The target was a HicA-family addiction module toxin from Chloroflexota, or possibly one domain of it.

Target sequence: MTRLPQIKGDRLVKALQKKDWYIDRSHGSHVIMRNDNKPGSKVVIPVHNKPIKPGILSNILKTTELTIEEIKGLL

Starting binder sequence: HNEELKAMNPDDVYLDMADQIVNLLGAGAELSDAKEVFTYYYNFYKQFYDLDDMLDLIKGMAKDSGLGISKKRVKKALKLLKKTAKELDQ

Structure prediction before any mutation:
């Protein structure tokens, strides 16, 4: 099984933008993204110099319905 | 109310925690009220976000709120929440 990668938030934001997620707004270091094809869904991504925690990444994979392999391909 | 939190989208609840604190600050509430809200959520959310993330979200929302909360009041609140988190982590 592939372990969850060490991804910084800015890389994840750019990866999600390639899959039709867009920045709805931001507060401080947090970027809130939405996708018009998935109404009501949102993801909250902290953008800083540390990789995002595995729990955040796992939740984002569930919400976006992307696999870890798909995310890796977009990085 | 914990069962409600588990049924909700975790990202929505995280944003709602910060919004509650900001609204308390904007309403002129005692800083201890903001501490109470923060304390209620902290142990759940520290598994997802660092303390610095949580404080920065609150700071950013206060700045973006349009409620006219002074920088001094925000700084005092964040200092209290940082102290609170350190006490809870013992």
């Amino acid at each position: 099984m592939t372990r969850l990668p060490q991804i910084k938030g800015d890389r994840l934001v750019k990866a999600l933008q390639k899959k039709d997620w867009y920045i709805d707004r931001s507060h401080g270091s947090h970027v809130i993204m939405r996708n018009d094809n998935k109404p009501g869904s949102k993801v909250v991504i902290p953008v800083h110099n540390k990789p995002i925690k595995p729990g955040i990444l796992s939740n984002i994979l569930k919400t976006t319905e992307l696999t870890i392999e798909e995310i890796k391909g977009l990085l | 109310h914990n069962e409600e939190l588990k049924a909700m989208n975790p990202d929505d609840v995280y944003l709602d925690m910060a919004d509650q604190i900001v609204n308390l600050l904007g309403a002129g509430a005692e800083l201890s009220d903001a501490k109470e809200v923060f304390t209620y959520y902290y142990n759940f959310y520290k598994q997802f976000y660092d303390l610095d993330d949580m404080l920065d979200l609150i700071k950013g929302m206060a700045k973006d709120s349009g409620l006219g909360i002074s920088k001094k009041r925000v700084k005092k609140a964040l200092k209290l929440l940082k102290k609170t988190a350190k006490e809870l982590d013992q």

All structures and effects on binding reported here came from computation, not experiment.

## Variant 1

Predicted affinity with valine in place of the binder's Pro10, tryptophan in place of Tyr49 and serine in place of Gly60 stood above that of the starting design. Tyr49, in a loop, had packed against the target's Pro46 and Ile56, and the larger indole also reached His30 and Val44. Ser60, in helix 4, met the target's His27 and hydrogen-bonded to the Gly28 backbone, where glycine had only grazed. Val10, like proline, merely brushed the target's Asn59. The added contacts plausibly outweighed some losses elsewhere, and all three mutations were carried forward as the running best.

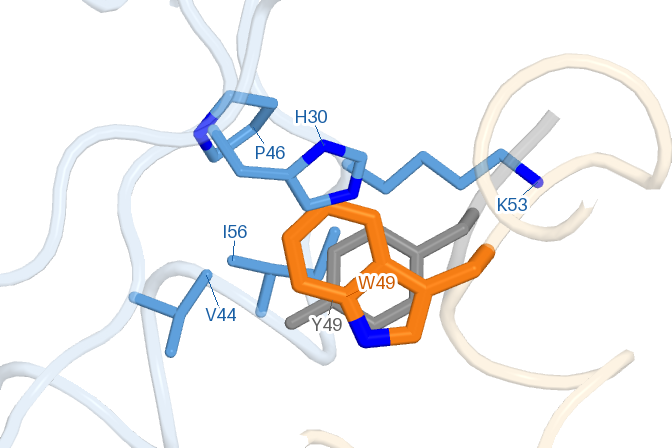
Tryptophan in place of Tyr49 near target His30, Val44, Pro46 and Ile56, with the old side chain gray, the new orange and target residues blue. The close-ups each come from a single predicted structure, whose polar contacts are dashed; the text counts only contacts that most of the models share.

## Variant 2

Were the binder to take on alanine in place of Phe48, tyrosine in place of Asp53 and leucine in place of Met61, the predicted result would be a large loss of binding. The original residues had contacted the target's Gly55, His48 and His27, respectively. No reliable complex emerged to show which change mattered.

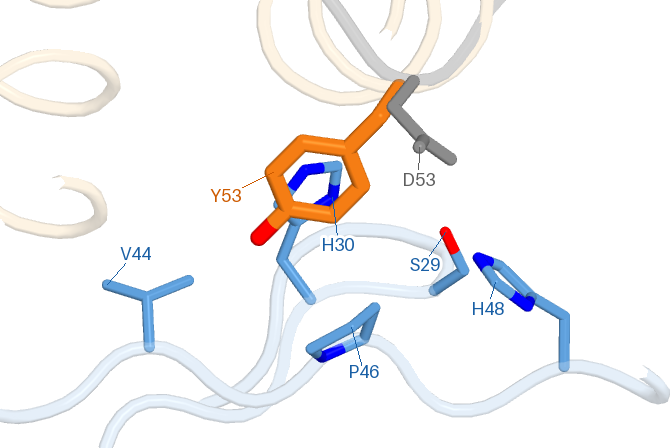
Tyrosine in place of Asp53, overlaid on the earlier pose, near target His30 and His48.

## Variant 3

The binder with serine in place of Asp11, isoleucine in place of Thr39 and isoleucine in place of Tyr45 was predicted to be comparable to the running best. Ser11, in helix 2, preserved aspartate's packing on the target's Val43 and Val44 and its hydrogen bond to the Val44 backbone. Neither helix 3 position touched the target consistently, before or after. The mutations were not retained.

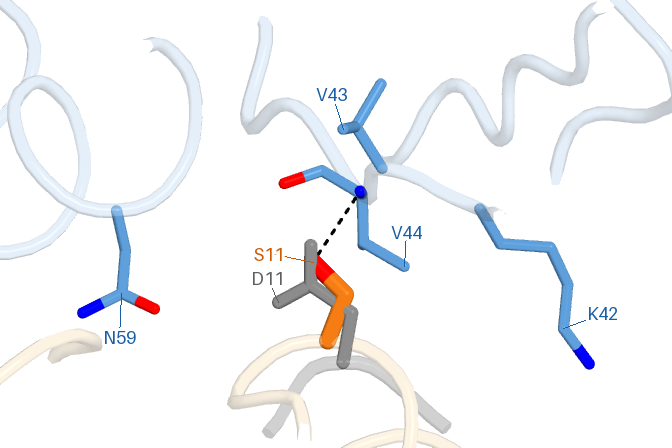
Serine in place of Asp11 beside target Val43 and Val44.

## Variant 4

With glutamate in place of Asp11, the binder's predicted affinity moved sharply downward, and its placement became uncertain. Since the charge was unchanged, the extra methylene may have spoiled the close fit against the target strand carrying Val44.

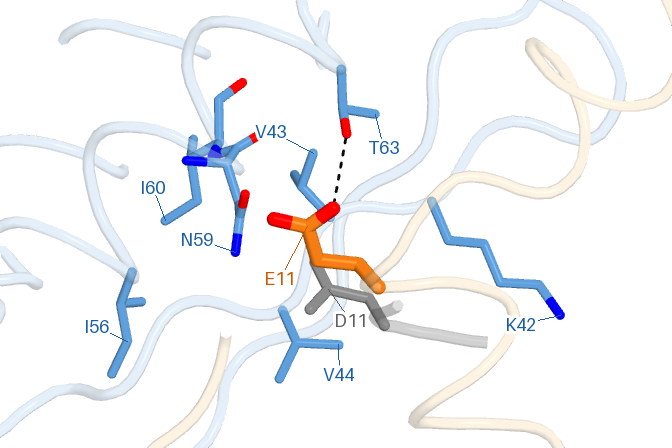
Glutamate in place of Asp11 near target Lys42, Val43, Val44 and Asn59.

## Variant 5

Computed affinity with glutamate in place of Asp12, phenylalanine in place of Tyr14 and phenylalanine in place of Trp49 stood far below that of the running best. No dependable structure resulted. These conservative mutations lengthened the salt-bridge partner of the target's Lys42, removed the hydroxyl available to its His30 and shrank the ring covering its hydrophobic patch. Any could have been costly.

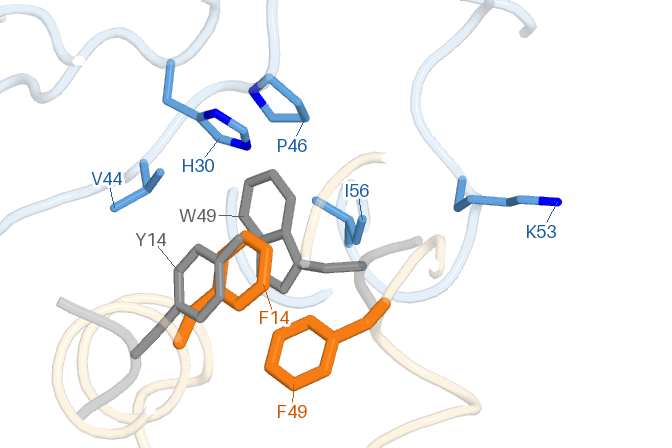
Phenylalanines in place of Trp49 and Tyr14 near target His30, Val44 and Pro46.

## Variant 6

Were the binder to carry methionine in place of Lys46, phenylalanine in place of Asp53 and tyrosine in place of Leu57, predicted binding would fall steeply. Lys46 had scarcely met the target, whereas Asp53 had hydrogen-bonded to its His48 and Leu57 had packed on its His30. The new rings may have crowded helix 4, although no trustworthy pose confirmed this.

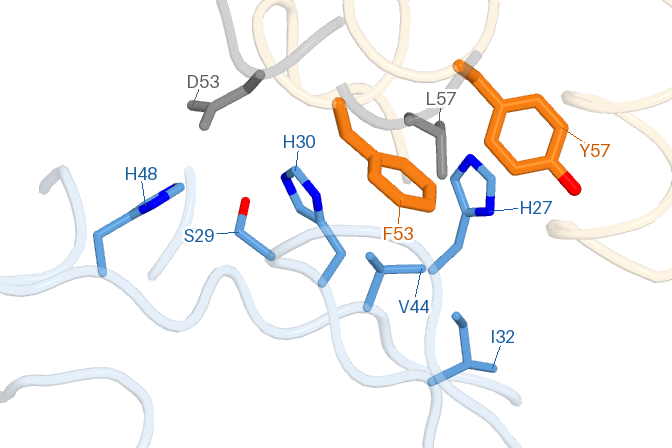
Phenylalanine in place of Asp53 and tyrosine in place of Leu57 near target His30 and His48.

## Variant 7

The binder with tyrosine in place of Asp53, glutamine in place of Leu57 and tyrosine in place of Ser60 was a far weaker predicted hit than the running best. Its docking was unresolved. Helix 4 had lost a carboxylate and a hydrophobic contact while gaining bulk beside the target's Gly28, where a small residue had fitted.

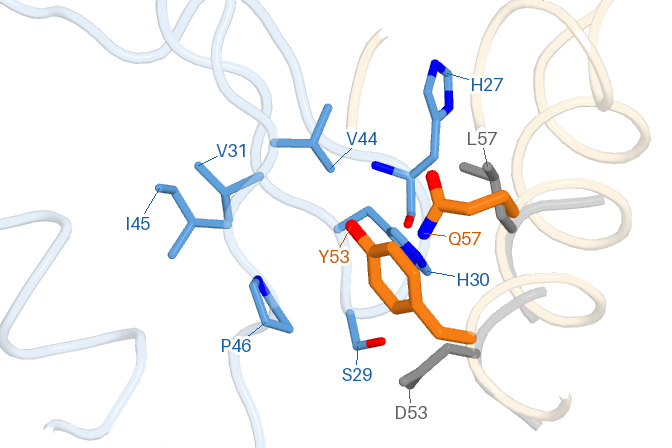
Tyrosine in place of Asp53 and glutamine in place of Leu57, overlaid on the earlier pose, near target Ser29 and His30.

## Variant 8

With glycine in place of Asp11, aspartate in place of Phe48 and arginine in place of Asp64, modelled affinity dropped greatly. No credible complex remained. The mutations removed the side chain facing the target's Val44, put charge against its Gly55 and reversed the charge beside its His27, effects that could not be separated.

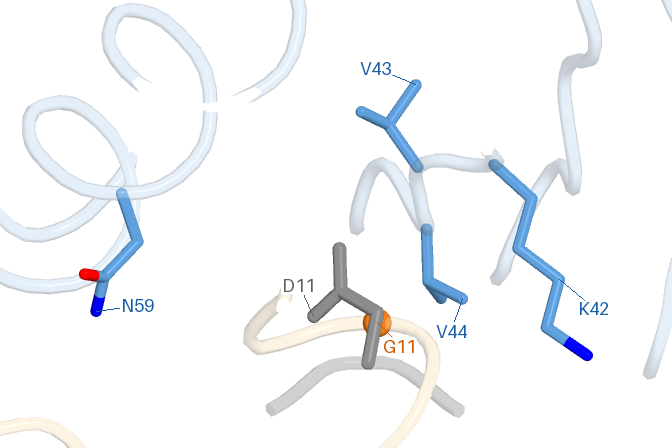
Glycine in place of Asp11 beside target Val43 and Val44.

## Variant 9

Predicted affinity with leucine in place of Asp64 stood far below that of the running best, with no well-defined pose. Aspartate had both packed on and hydrogen-bonded to the target's His27. Leucine has a similarly branched shape but no polar side-chain atoms, suggesting that the hydrogen bond mattered.

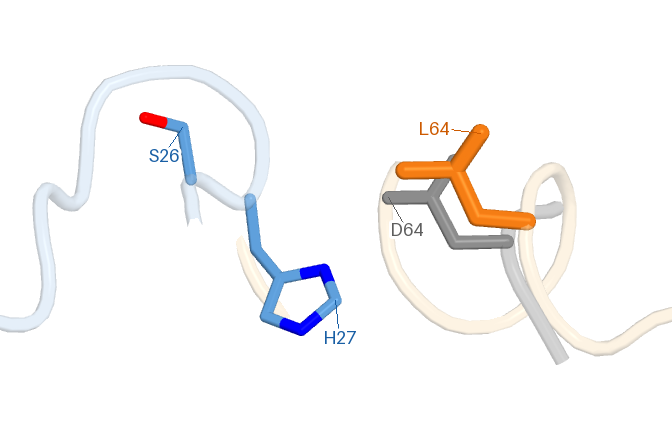
Leucine in place of Asp64 near target Ser26 and His27.

## Variant 10

Were the binder to take on isoleucine in place of Tyr45, the predicted result would be a large improvement in binding. Neither residue made steady target contact. Elsewhere, the binder's Asn9 gained a hydrogen bond to the target's Thr63, Val10 packed on its Asn59 and Leu15 reached its Lys42. Phe48 left the target's Gly55, and Asp50 lost its salt bridge to the target's Lys50. The effect was presumably indirect, perhaps through altered helix packing. This variant became the running best.

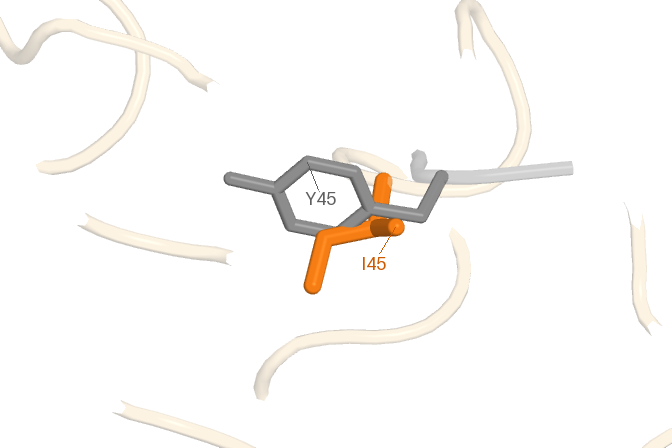
Isoleucine in place of Tyr45, with no target residue close enough to be drawn.

## Variant 11

The binder with aspartate in place of Met8, serine in place of Asp11 and tyrosine in place of Phe48 was a weaker predicted hit than the running best. Asp8 only skimmed the target, Ser11 kept aspartate's contacts, and Tyr48 traded a backbone hydrogen bond to the target's Lys53 for packing on Gly55 and Ile56. Despite some gains elsewhere, the binder's Asn9 lost the target's Thr63 and Trp49 withdrew from its His30 and Val44, which may have contributed.

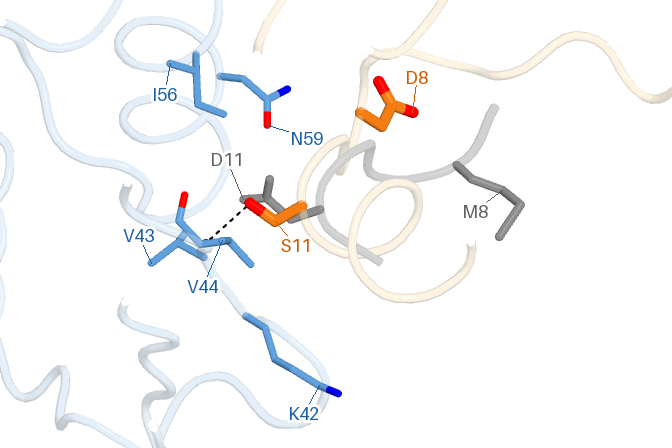
Serine in place of Asp11 and aspartate in place of Met8 near target Val44 and Asn59.

## Variant 12

With isoleucine in place of Thr39, predicted affinity barely moved. Neither side chain engaged the target steadily, and threonine was kept. This sequence differed from variant 3 only in having Asp11, so serine there appeared to have cancelled the benefit of Ile45.

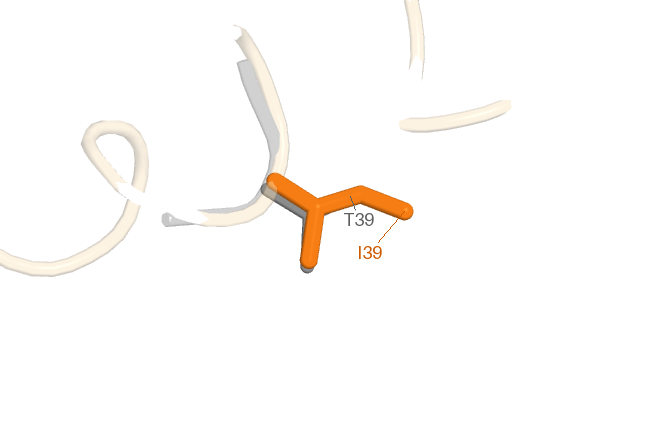
Isoleucine in place of Thr39, with no target residue within drawing range.

## Variant 13

Expected affinity with lysine in place of Asp11, lysine in place of Leu15 and phenylalanine in place of Met61 stood far below that of the running best. The complex could not be modelled reliably. Leu15 had covered the target's Ile32, Lys42 and Val44, a largely nonpolar and locally positive surface that probably suited lysine poorly. The larger ring beside the target's His27 may also have contributed.

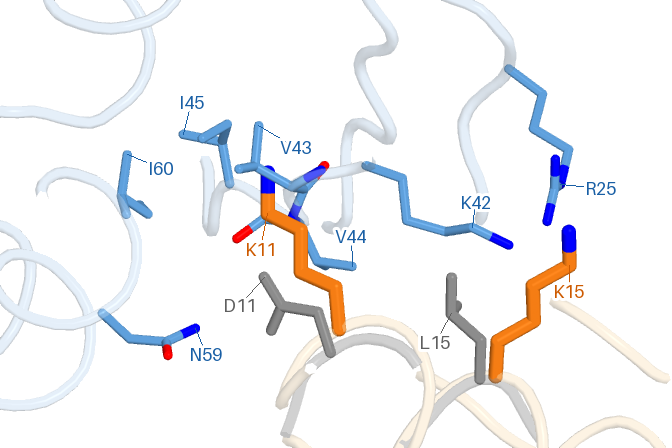
Lysines in place of Asp11 and Leu15, overlaid on the earlier pose, near target Arg25, Lys42 and Val44.

## Variant 14

Were the binder to carry serine in place of Asp11, aspartate in place of Asn23 and lysine in place of Asn43, the result would be a large predicted loss of binding. The contacts did not explain this: Ser11 preserved those of aspartate, and the other positions had none that persisted. Losing negative charge near the target's Lys42 was one possibility.

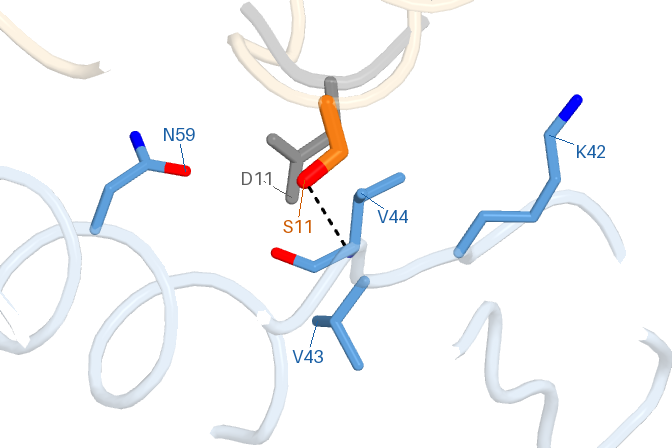
Serine in place of Asp11 near target Lys42, Val43 and Val44.

## Variant 15

The binder with tyrosine in place of Asn9, serine in place of Tyr14 and methionine in place of Trp49 was predicted to bind far more weakly than the running best. No settled pose was found. The aromatic rings around the target's His30 were gone, as was the asparagine bonded to its Thr63, probably leaving the interface poorly filled.

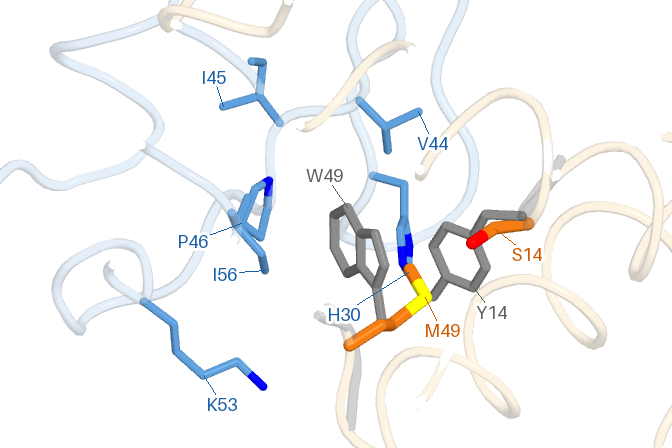
Methionine in place of Trp49 and serine in place of Tyr14, overlaid on the earlier pose, near target His30, Val44 and Ile56.

## Variant 16

With glycine in place of Leu57, computed affinity moved far downward and the binding mode became unclear. Glycine removed the side chain packed against the target's His30 and may also have destabilized helix 4.

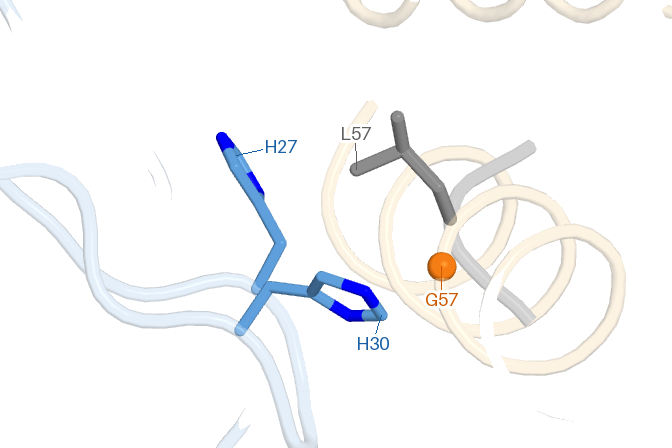
Glycine in place of Leu57 near target His27 and His30.

## Variant 17

Predicted affinity with isoleucine in place of Phe48, glutamine in place of Asp53 and tyrosine in place of Met61 stood far below that of the running best. Without a reliable structure, the cause remained open. Glutamine could still hydrogen-bond, but its length and neutrality may have suited the target's His48 less well, while tyrosine added bulk at its His27.

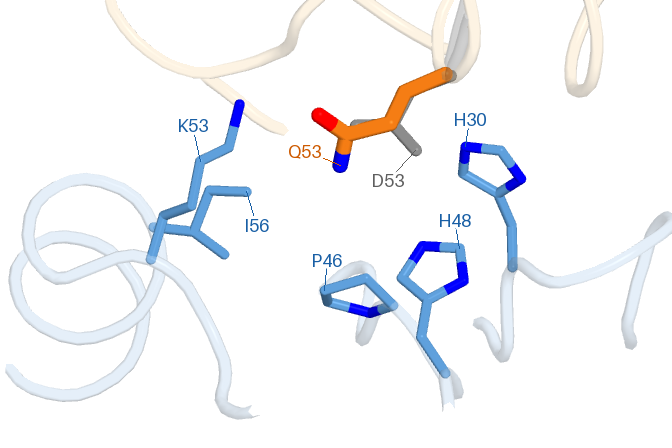
Glutamine in place of Asp53, overlaid on the earlier pose, near target His48 and Lys53.

## Variant 18

Were the binder to take on asparagine in place of Leu15, tryptophan in place of Asp50 and glutamine in place of Asp56, predicted binding would decline severely. No convincing arrangement emerged. The mutations made a hydrophobic contact polar, removed the salt bridge to the target's Lys53 and altered the residue hydrogen-bonded to its Ser29 and His30.

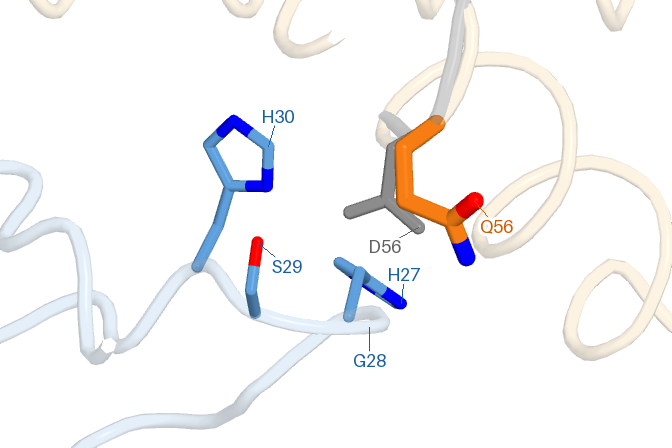
Glutamine in place of Asp56, overlaid on the earlier pose, near target Ser29 and His30.

## Variant 19

The binder with isoleucine in place of Val10, glutamate in place of Asp11 and glutamate in place of Asp53 was a far weaker predicted hit than the running best. Ile10 still packed on the target's Asn59. Glu11 hydrogen-bonded to that residue instead of the Val44 backbone, and Glu53 exchanged the target's His48 for a salt bridge with its Lys53. The longer acids thus found new partners, apparently poorer ones.

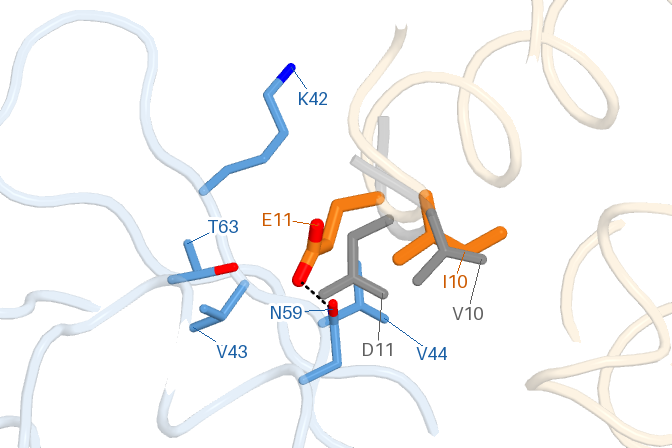
Glutamate in place of Asp11 and isoleucine in place of Val10 near target Val44 and Asn59.

## The final design

Variant 10 was the best overall. It carried Val10, Ile45, Trp49 and Ser60, and was predicted to bind far better than the starting design, through a confidently modelled interface.

Final sequence: HNEELKAMNVDDVYLDMADQIVNLLGAGAELSDAKEVFTYYYNFIKQFWDLDDMLDLIKSMAKDSGLGISKKRVKKALKLLKKTAKELDQ

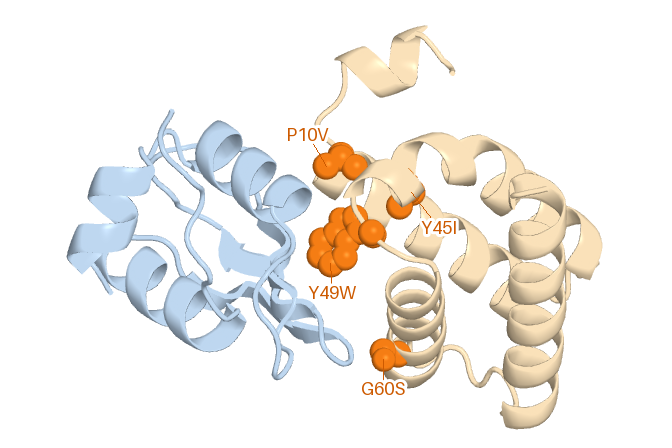
The final complex, with the target pale blue, the binder pale orange and side chains differing from the start as orange spheres.

The predictions favored hydrophobic coverage of the target's His30, Ile32, Val44, Pro46 and Ile56, supplied by the binder's Tyr14, Leu15, Trp49 and Leu57, together with short acids at particular sites. Single changes gave the firmest support to Asp11 at the target's Val44 backbone, Asp64 at its His27, Leu57 at its His30 and isoleucine at position 45, away from the interface.

Evidence from combined mutations was less specific. It was consistent with keeping the binder's Asp12 and Asp50 against the target's Lys42 and Lys53, Asp53 at its His48, Asp56 at its Ser29, and the small Ser60 and flexible Met61 near its His27. The predictions disfavored variants that lengthened or neutralized these acids, added bulky rings along helix 4, or made the hydrophobic contacts smaller or more polar.